# Fitting a minibinder to the tape measure chaperone

This site on the tape measure chaperone mixes two kinds of chemistry. Its helices present phenylalanines and methionines alongside arginines, a lysine and several acidic side chains. A binder has to cover that surface while paying for the water it strips from polar groups on both sides.

Target sequence: MINLKDITLETRTIEVTYPGMPHVKLKLNYMSRAASKRVMSMGNRDEWVNGTMMKVRDEDKFLEAFVDAAISGWTGLTIADVEKLMLIETEADPATEVPFSRDNAIMLMQNSAAFDSWINETVFQLDNFRSPKS

Starting binder, 68 residues: MKLTAKQFEEVLKKVVREYLNSSDPQVRFYVHQLRAELKRGLETESEIEYAQEIIDALVAIKGEEVLN

This is the structural model for those sequences.
């Protein structure tokens, strides 16, 4: 007998190429309903306002939670690529790689509407994660 | 006033259309979730309940006018 709890995956990781940047590969995770609810919950905090407990937005916690859930890594991202996505100023060689980190991912989400939109479009679509490459 | 499933779906489509390009990253996050749920279709009670949960979170941020 098949028990769905024994064969169910909450999430799966895929490797995808960033559009227009053939050397930039990201490792992205499917945003399940459970993961999405956790991110929604982390984006608010309880706070006493005029003697009443209320939920108040916490945008920094939201971005940390979303990035932690949705993005596992990237390779091949360079300063030249980042210049295409957001406004930066640096003396670094354009070919210098920008390593994956939580903080770097948050900066891209905050400062590049194109990057943020692409992440959102990708991670909520179950079909992107249904048929992994062997 | 109660909405039918079809009326609810039309409200959600309007919300997605209006807020997809919001400058607020939390609003975009909620709207992209709604868009994904609408693409699959809101056929089961569980699907409708989840979409309602997302709408409630969005109303908490933007206020009731989001539903107009």
């Amino acid at each position: 007998m098949i028990n769905l709890k024994d064969i169910t995956l909450e999430t799966r990781t895929i490797e995808v190429t960033y559009p227009g940047m053939p050397h930039v590969k990201l490792k992205l995770n499917y945003m399940s309903r459970a993961a999405s609810k956790r991110v929604m919950s982390m984006g608010n905090r309880d706070e006493w306002v005029n003697g009443t407990m209320m939920k108040v937005r916490d945008e920094d916690k939201f971005l940390e939670a979303f990035v932690d859930a949705a993005i596992s890594g990237w390779t091949g991202l360079t300063i030249a690529d980042v210049e295409k996505l957001m406004l930066i100023e640096t003396e670094a060689d354009p070919a210098t790689e920008v390593p994956f980190s939580r903080d770097n991912a948050i900066m891209l989400m905050q400062n590049s509407a194109a990057f943020d939109s692409w992440i959102n479009e990708t991670v909520f679509q179950l079909d992107n994660f249904r048929s992994p490459k062997s | 006033m109660k909405l039918t499933a079809k009326q609810f779906e039309e409200v959600l489509k309007k919300v997605v259309r209006e807020y997809l390009n919001s400058s607020d990253p939390q609003v975009r996050f909620y709207v992209h979730q709604l868009r994904a749920e609408l693409k699959r279709g809101l056929e089961t009670e569980s699907e409708i309940e989840y979409a309602q949960e997302i709408i409630d979170a969005l109303v908490a941020i933007k206020g009731e006018e989001v539903l107009n």

Every structure and binding outcome here comes from computation, and nothing has been measured in an experiment.

The binder meets the target mainly through its second helix, with further contacts from its third. Each mutant is built on the best design so far and compared with it. Substitutions are always in the binder, and target residues are identified as such.

## The aromatic patch and the basic edge

The first mutant is F29L+R40W. Binder F29 lies against target M31, S36, V39, F62, F66 and F124, while binder R40 only grazes target Y30 and L126. The mutant scores below the starting design and is dropped. It has no reliably modelled position on the target, so its contacts cannot be read. Leucine may fill the aromatic patch less well, but the bulky tryptophan could also be responsible.

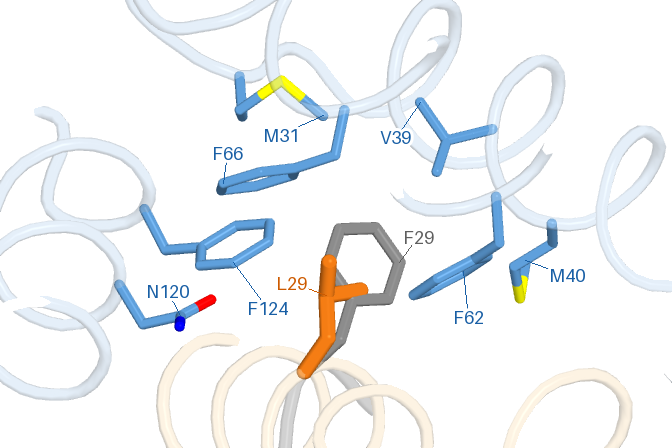
F29L near target F62, F66 and F124, with the old side chain gray, the new one orange and target residues blue. Only one of the repeated predictions is pictured each time, with dashes for its possible hydrogen bonds; the text follows the consensus of the predictions, so the two can differ.

In Q26S+E53K, the original glutamine hydrogen-bonds to target R57 and rests on target F62, and the glutamate forms a salt bridge with target K37. The pair is predicted to destabilize the complex. Again the placement is too uncertain to interpret. Repulsion between two lysines is a plausible cause, though it cannot be separated from the shortening at position 26.

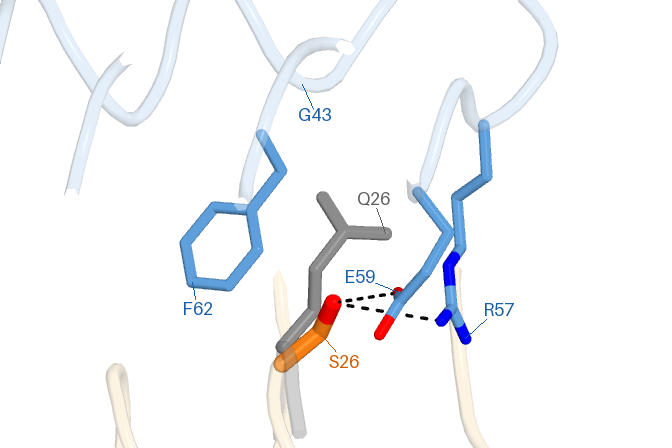
Q26S beside target G43, R57, E59 and F62.

## Along the second helix

Q33L replaces a glutamine that hydrogen-bonds to target S36 and touches target F124. This mutant scores far above the starting design and becomes the best design so far. The leucine contacts target S36, M40 and F124. Elsewhere, binder Q26 and R28 gain packing against target R57 and A113 respectively, while binder F29 loses target M31. Burying hydrocarbon between a methionine and a phenylalanine is probably worth more than the lost hydrogen bond, which largely replaces one that water already supplies.

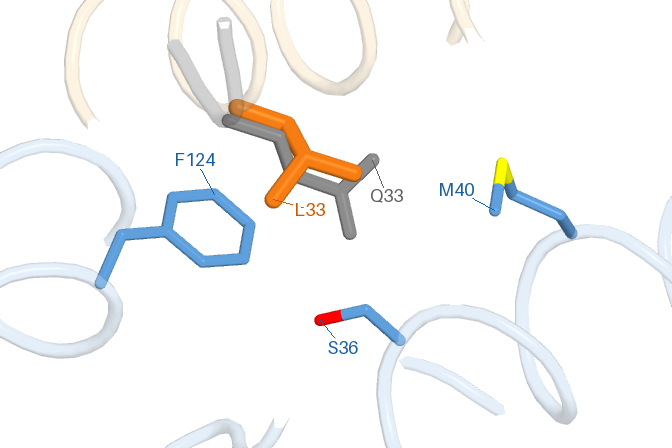
Q33L among target S36, M40 and F124.

With L33 carried forward, Q26S+H32A shortens the glutamine on target R57 and F62 and a histidine on target N120, E121 and F124. It scores below the best design so far. The serine hydrogen-bonds to target R57 and E59 but no longer packs against the arginine. The alanine misses target E121, and binder K39 loses a hydrogen bond to target Q125. Reduced packing at either position could explain the drop.

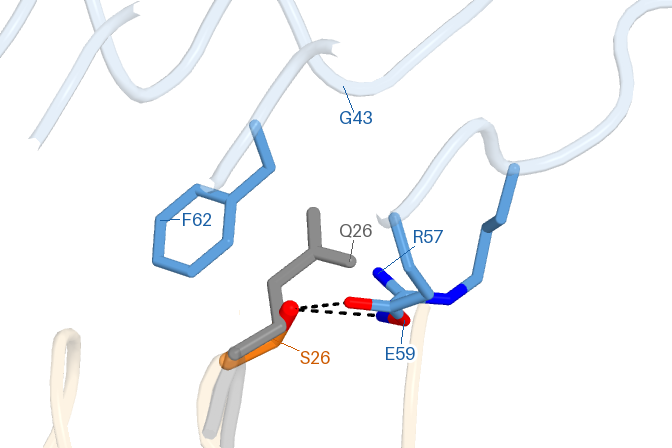
Q26S with target G43, R57, E59 and F62 around it.

R28H exchanges an arginine that lies against target A113 and D116 and forms a salt bridge with the aspartate. The substitution is predicted to destabilize the complex. Histidine hydrogen-bonds to target D116 and touches target S117, and binder E37 gains a salt bridge with target R33. Being shorter and mostly uncharged, histidine is probably a poorer partner for the aspartate.

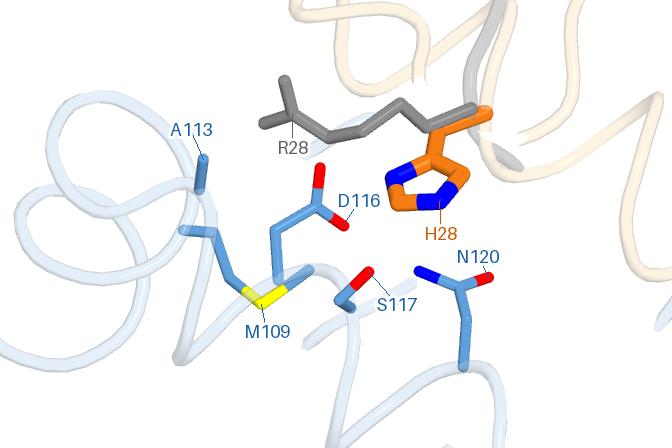
R28H next to target A113, D116 and S117.

P25R+Q26S alters two neighbors. The proline only brushes target F62, L63, M109 and D116, while the glutamine engages target R57 and F62. The result scores far below the best design so far. The new arginine pairs with target E59 and touches target L63 and D116, and the serine keeps a hydrogen bond to target R57. However, binder R28 loses its packing, binder S46 loses its hydrogen bond to target R33, and binder R40 comes close to that same positive residue. These disturbances, together with reduced packing at position 26, may outweigh the added salt bridge.

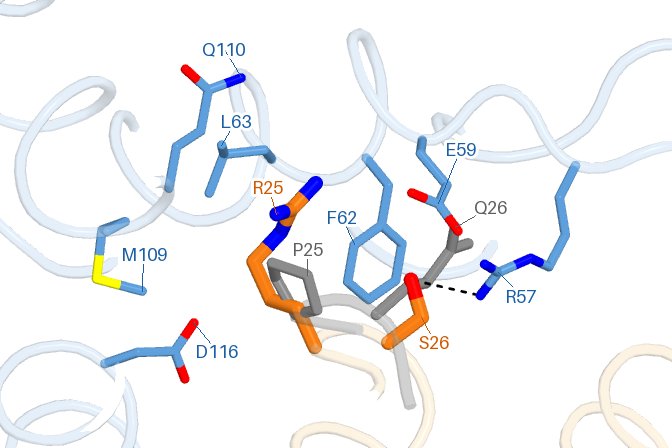
P25R and Q26S near target R57, E59, F62, L63 and D116.

H32A alone removes the ring that touches target N120, E121 and F124. It scores about level with the best design so far and is not kept. Alanine still reaches target N120 and F124, so the histidine's contact with the glutamate seems to add little. This also points to Q26S as the likelier cause of the drop in Q26S+H32A.

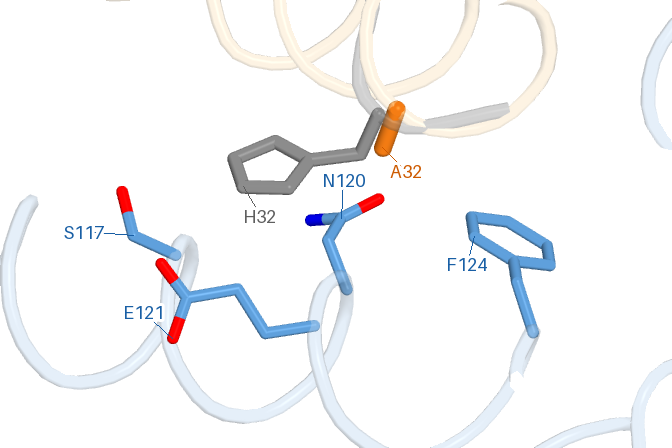
H32A facing target S117, N120, E121 and F124.

L33Q+R35K replaces the leucine on target S36, M40 and F124, along with an arginine paired with target E121. Together the substitutions are predicted to destabilize the complex. Lysine preserves the salt bridge, whereas the glutamine packs against target F124 only. Given the effect of Q33L by itself, losing the leucine is the probable cause.

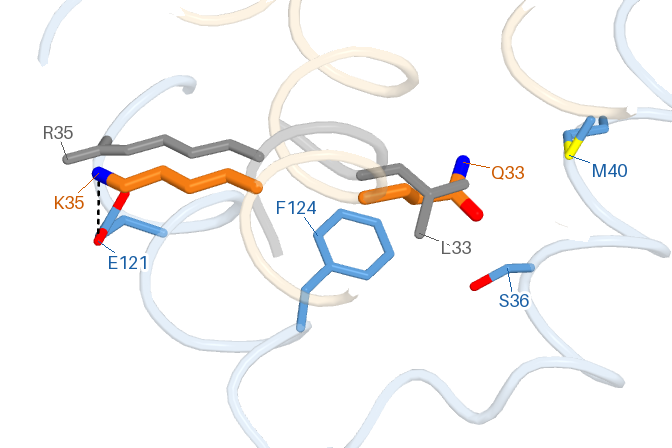
L33Q and R35K beside target S36, M40, E121 and F124.

## The target's C-terminal helix and the surface near target R57

In H32F+I61T, the outgoing histidine touches target N120, E121 and F124, and the outgoing isoleucine, on the third helix, touches target R57. The mutant scores above the best design so far, and both substitutions are carried forward with L33. Phenylalanine keeps the histidine's partners and adds target S117, threonine stays against target R57, and binder F29 gains contact with target S36. A larger, nonpolar ring plausibly covers this target helix better, but this comparison cannot divide the credit between the two changes.

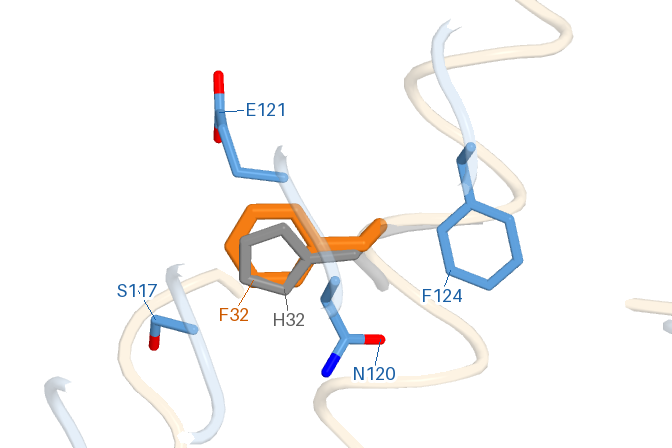
H32F against target S117, N120, E121 and F124.

Q26M+F32V changes a glutamine that now hydrogen-bonds to both target R57 and the backbone of target G43, and the ring lying on target S117, N120, E121 and F124. It is predicted to destabilize the complex greatly. Methionine touches target G43, R57, E59 and F62 but makes neither hydrogen bond, and valine reaches only target N120 and F124. Binder Y30 does gain a hydrogen bond to target N44. The missing amide, the smaller contact area and valine's low helix propensity could all contribute to the loss.

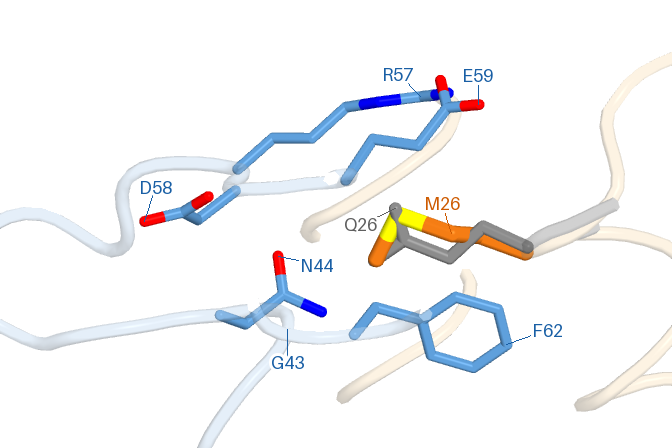
Q26M among target G43, N44, R57, E59 and F62.

F32A takes the same ring off target S117, N120, E121 and F124, with no other substitution. It scores below the best design so far. Alanine retains only target N120 and F124, and binder R28 and F29 lose packing on target D116 and S36 respectively. This isolates a contribution from the phenylalanine. Since alanine and histidine score alike, the benefit seems to depend on the size or nonpolar character of this particular ring.

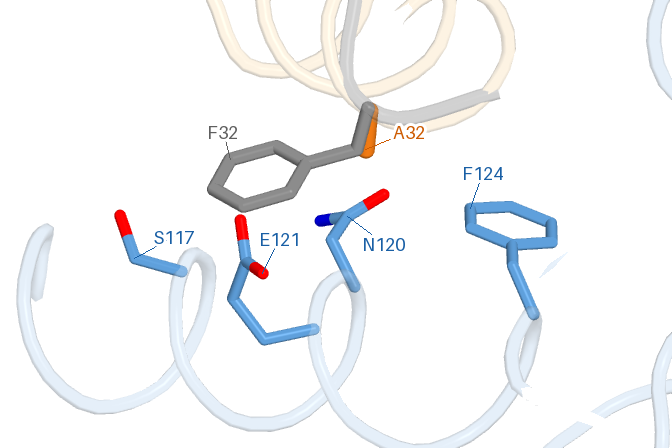
F32A alongside target S117, N120, E121 and F124.

## Around target D116, M40 and F124

P25I+R28K replaces the proline, which skims target E59, F62, L63, M109, Q110 and D116, and the arginine on target A113 and D116. The score is essentially unchanged, and neither substitution is adopted. Isoleucine settles against target F62, L63 and Q110. Lysine keeps the salt bridge and hydrogen-bonds to target S117, which binder F32 no longer touches. Gains and losses may cancel, or each change may simply be tolerated.

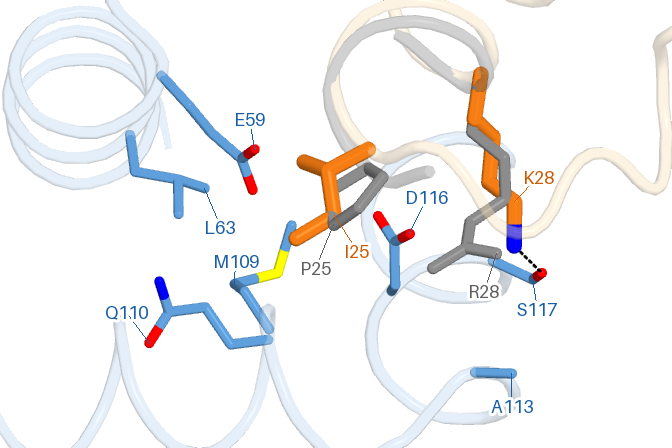
P25I and R28K near target L63, Q110, A113, D116 and S117.

L33M+T61I swaps the leucine on target S36, M40 and F124 and the threonine on target R57. This combination scores below the best design so far. Methionine has the same partners as leucine, while isoleucine hardly reaches the arginine. Binder F29 loses target S36, and binder Y50 loses target M40. The longer methionine may unsettle its neighbors, although position 61 could also play a part.

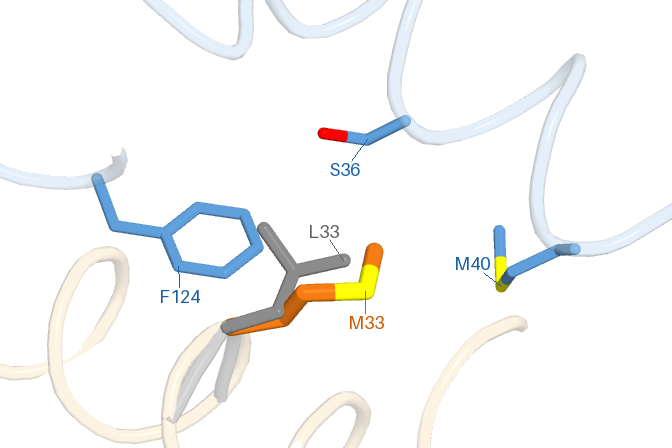
L33M beside target S36, M40 and F124.

F32S puts a small polar side chain in place of the ring on target S117, N120, E121 and F124. A large destabilization of the complex is predicted. Serine touches only target N120 and F124, binder R28 loses packing on target D116, and binder R35 loses its salt bridge with target E121. Alanine has the same direct partners at a smaller cost, so serine may pay extra for a partly buried hydroxyl and a weaker preference for helices.

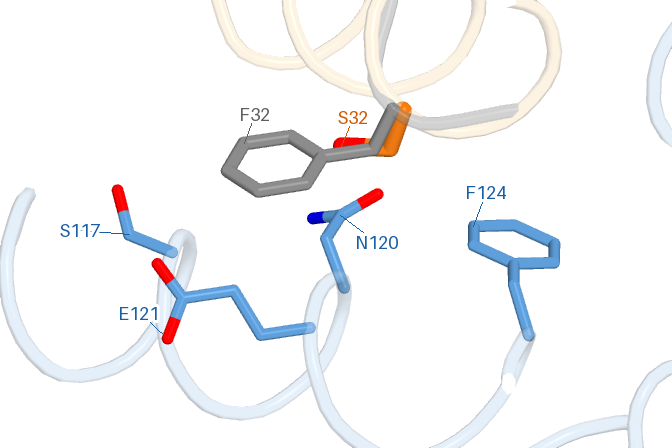
F32S opposite target S117, N120, E121 and F124.

P25K+I54L changes the proline sitting loosely near target F62, L63 and D116, and a third-helix isoleucine on target M40. The mutant scores below the best design so far. Leucine keeps the methionine contact, and lysine forms a salt bridge with target D116, but binder R28 loses its packing on target A113 and D116. That loss also accompanies P25R, suggesting that a long cation at position 25 crowds the arginine. Neither substitution at 25 is tested alone.

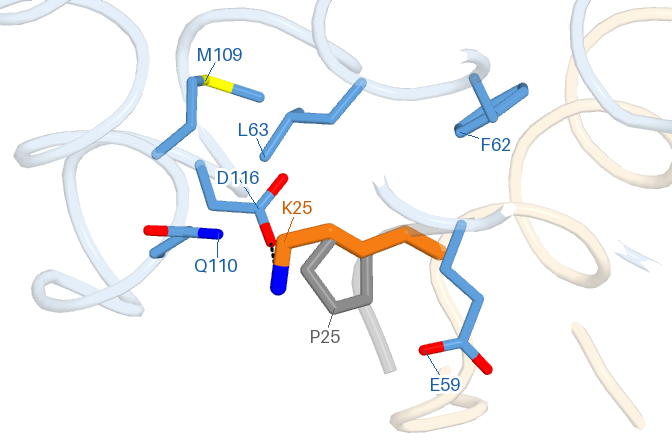
P25K near target E59, F62, L63 and D116.

L33M by itself replaces the leucine on target S36, M40 and F124, leaving binder T61 in place. It is predicted to destabilize the complex. The direct partners are unchanged and do not explain the result, but binder F29 and Y50 again lose target S36 and M40 respectively. Compact, branched leucine probably fits better than flexible methionine. L33M could therefore account for the drop in L33M+T61I, leaving the role of position 61 unresolved.

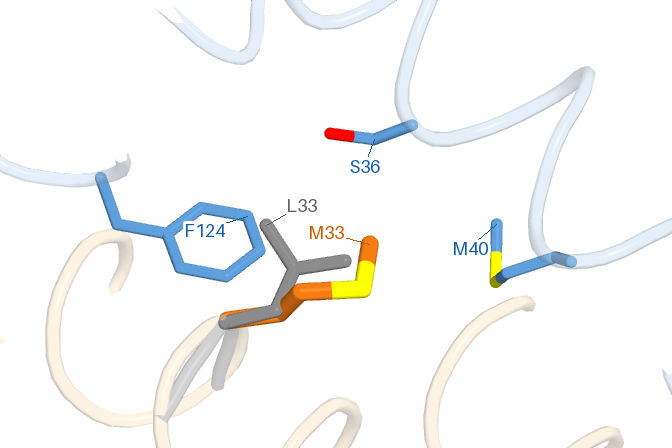
L33M with target S36, M40 and F124 around it.

## The whole interface

The best design overall carries H32F+Q33L+I61T. It scores far above the starting design, and its interface is predicted with confidence.

Final sequence: MKLTAKQFEEVLKKVVREYLNSSDPQVRFYVFLLRAELKRGLETESEIEYAQEIIDALVATKGEEVLN

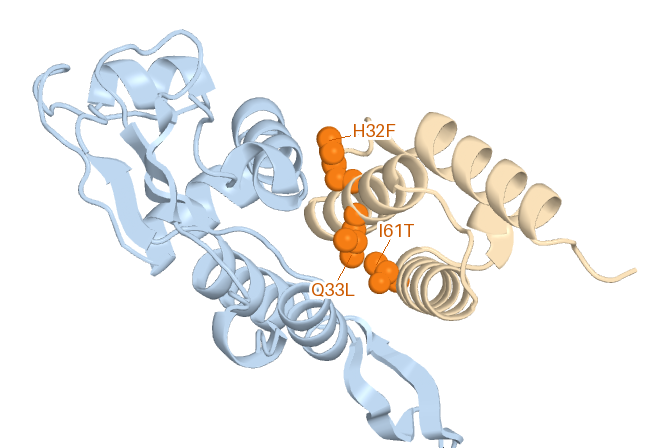
The final complex, with the target pale blue, the binder pale orange and the side chains from H32F, Q33L and I61T as orange spheres.

The predictions favor a nonpolar center on the binder's second helix, where F29, F32 and L33 all meet target F124. Single substitutions support phenylalanine at 32 and leucine at 33. Binder F29 has broad contacts, though its only replacement comes with a second change. Binder Y30, Y50 and I54 extend the packing over target M40.

Around that center, the favored design matches polar groups to polar partners. Binder Q26 hydrogen-bonds to target G43 and R57. Position 28 appears to need a long cation for target D116, with lysine tolerated alongside P25I. Binder D24, R35 and E53 form salt bridges with target R57, E121 and K37 respectively, although their individual worth is untested, as is that of binder T61.

The predictions argue against alanine or serine in place of F32, glutamine or methionine at 33, and histidine at 28. Paired substitutions give weaker warnings against serine or methionine at 26, a positive charge at 25 and charge reversal at 53. On this target, a new hydrogen bond or salt bridge does not by itself improve predicted binding, so each should be weighed against the packing lost around it.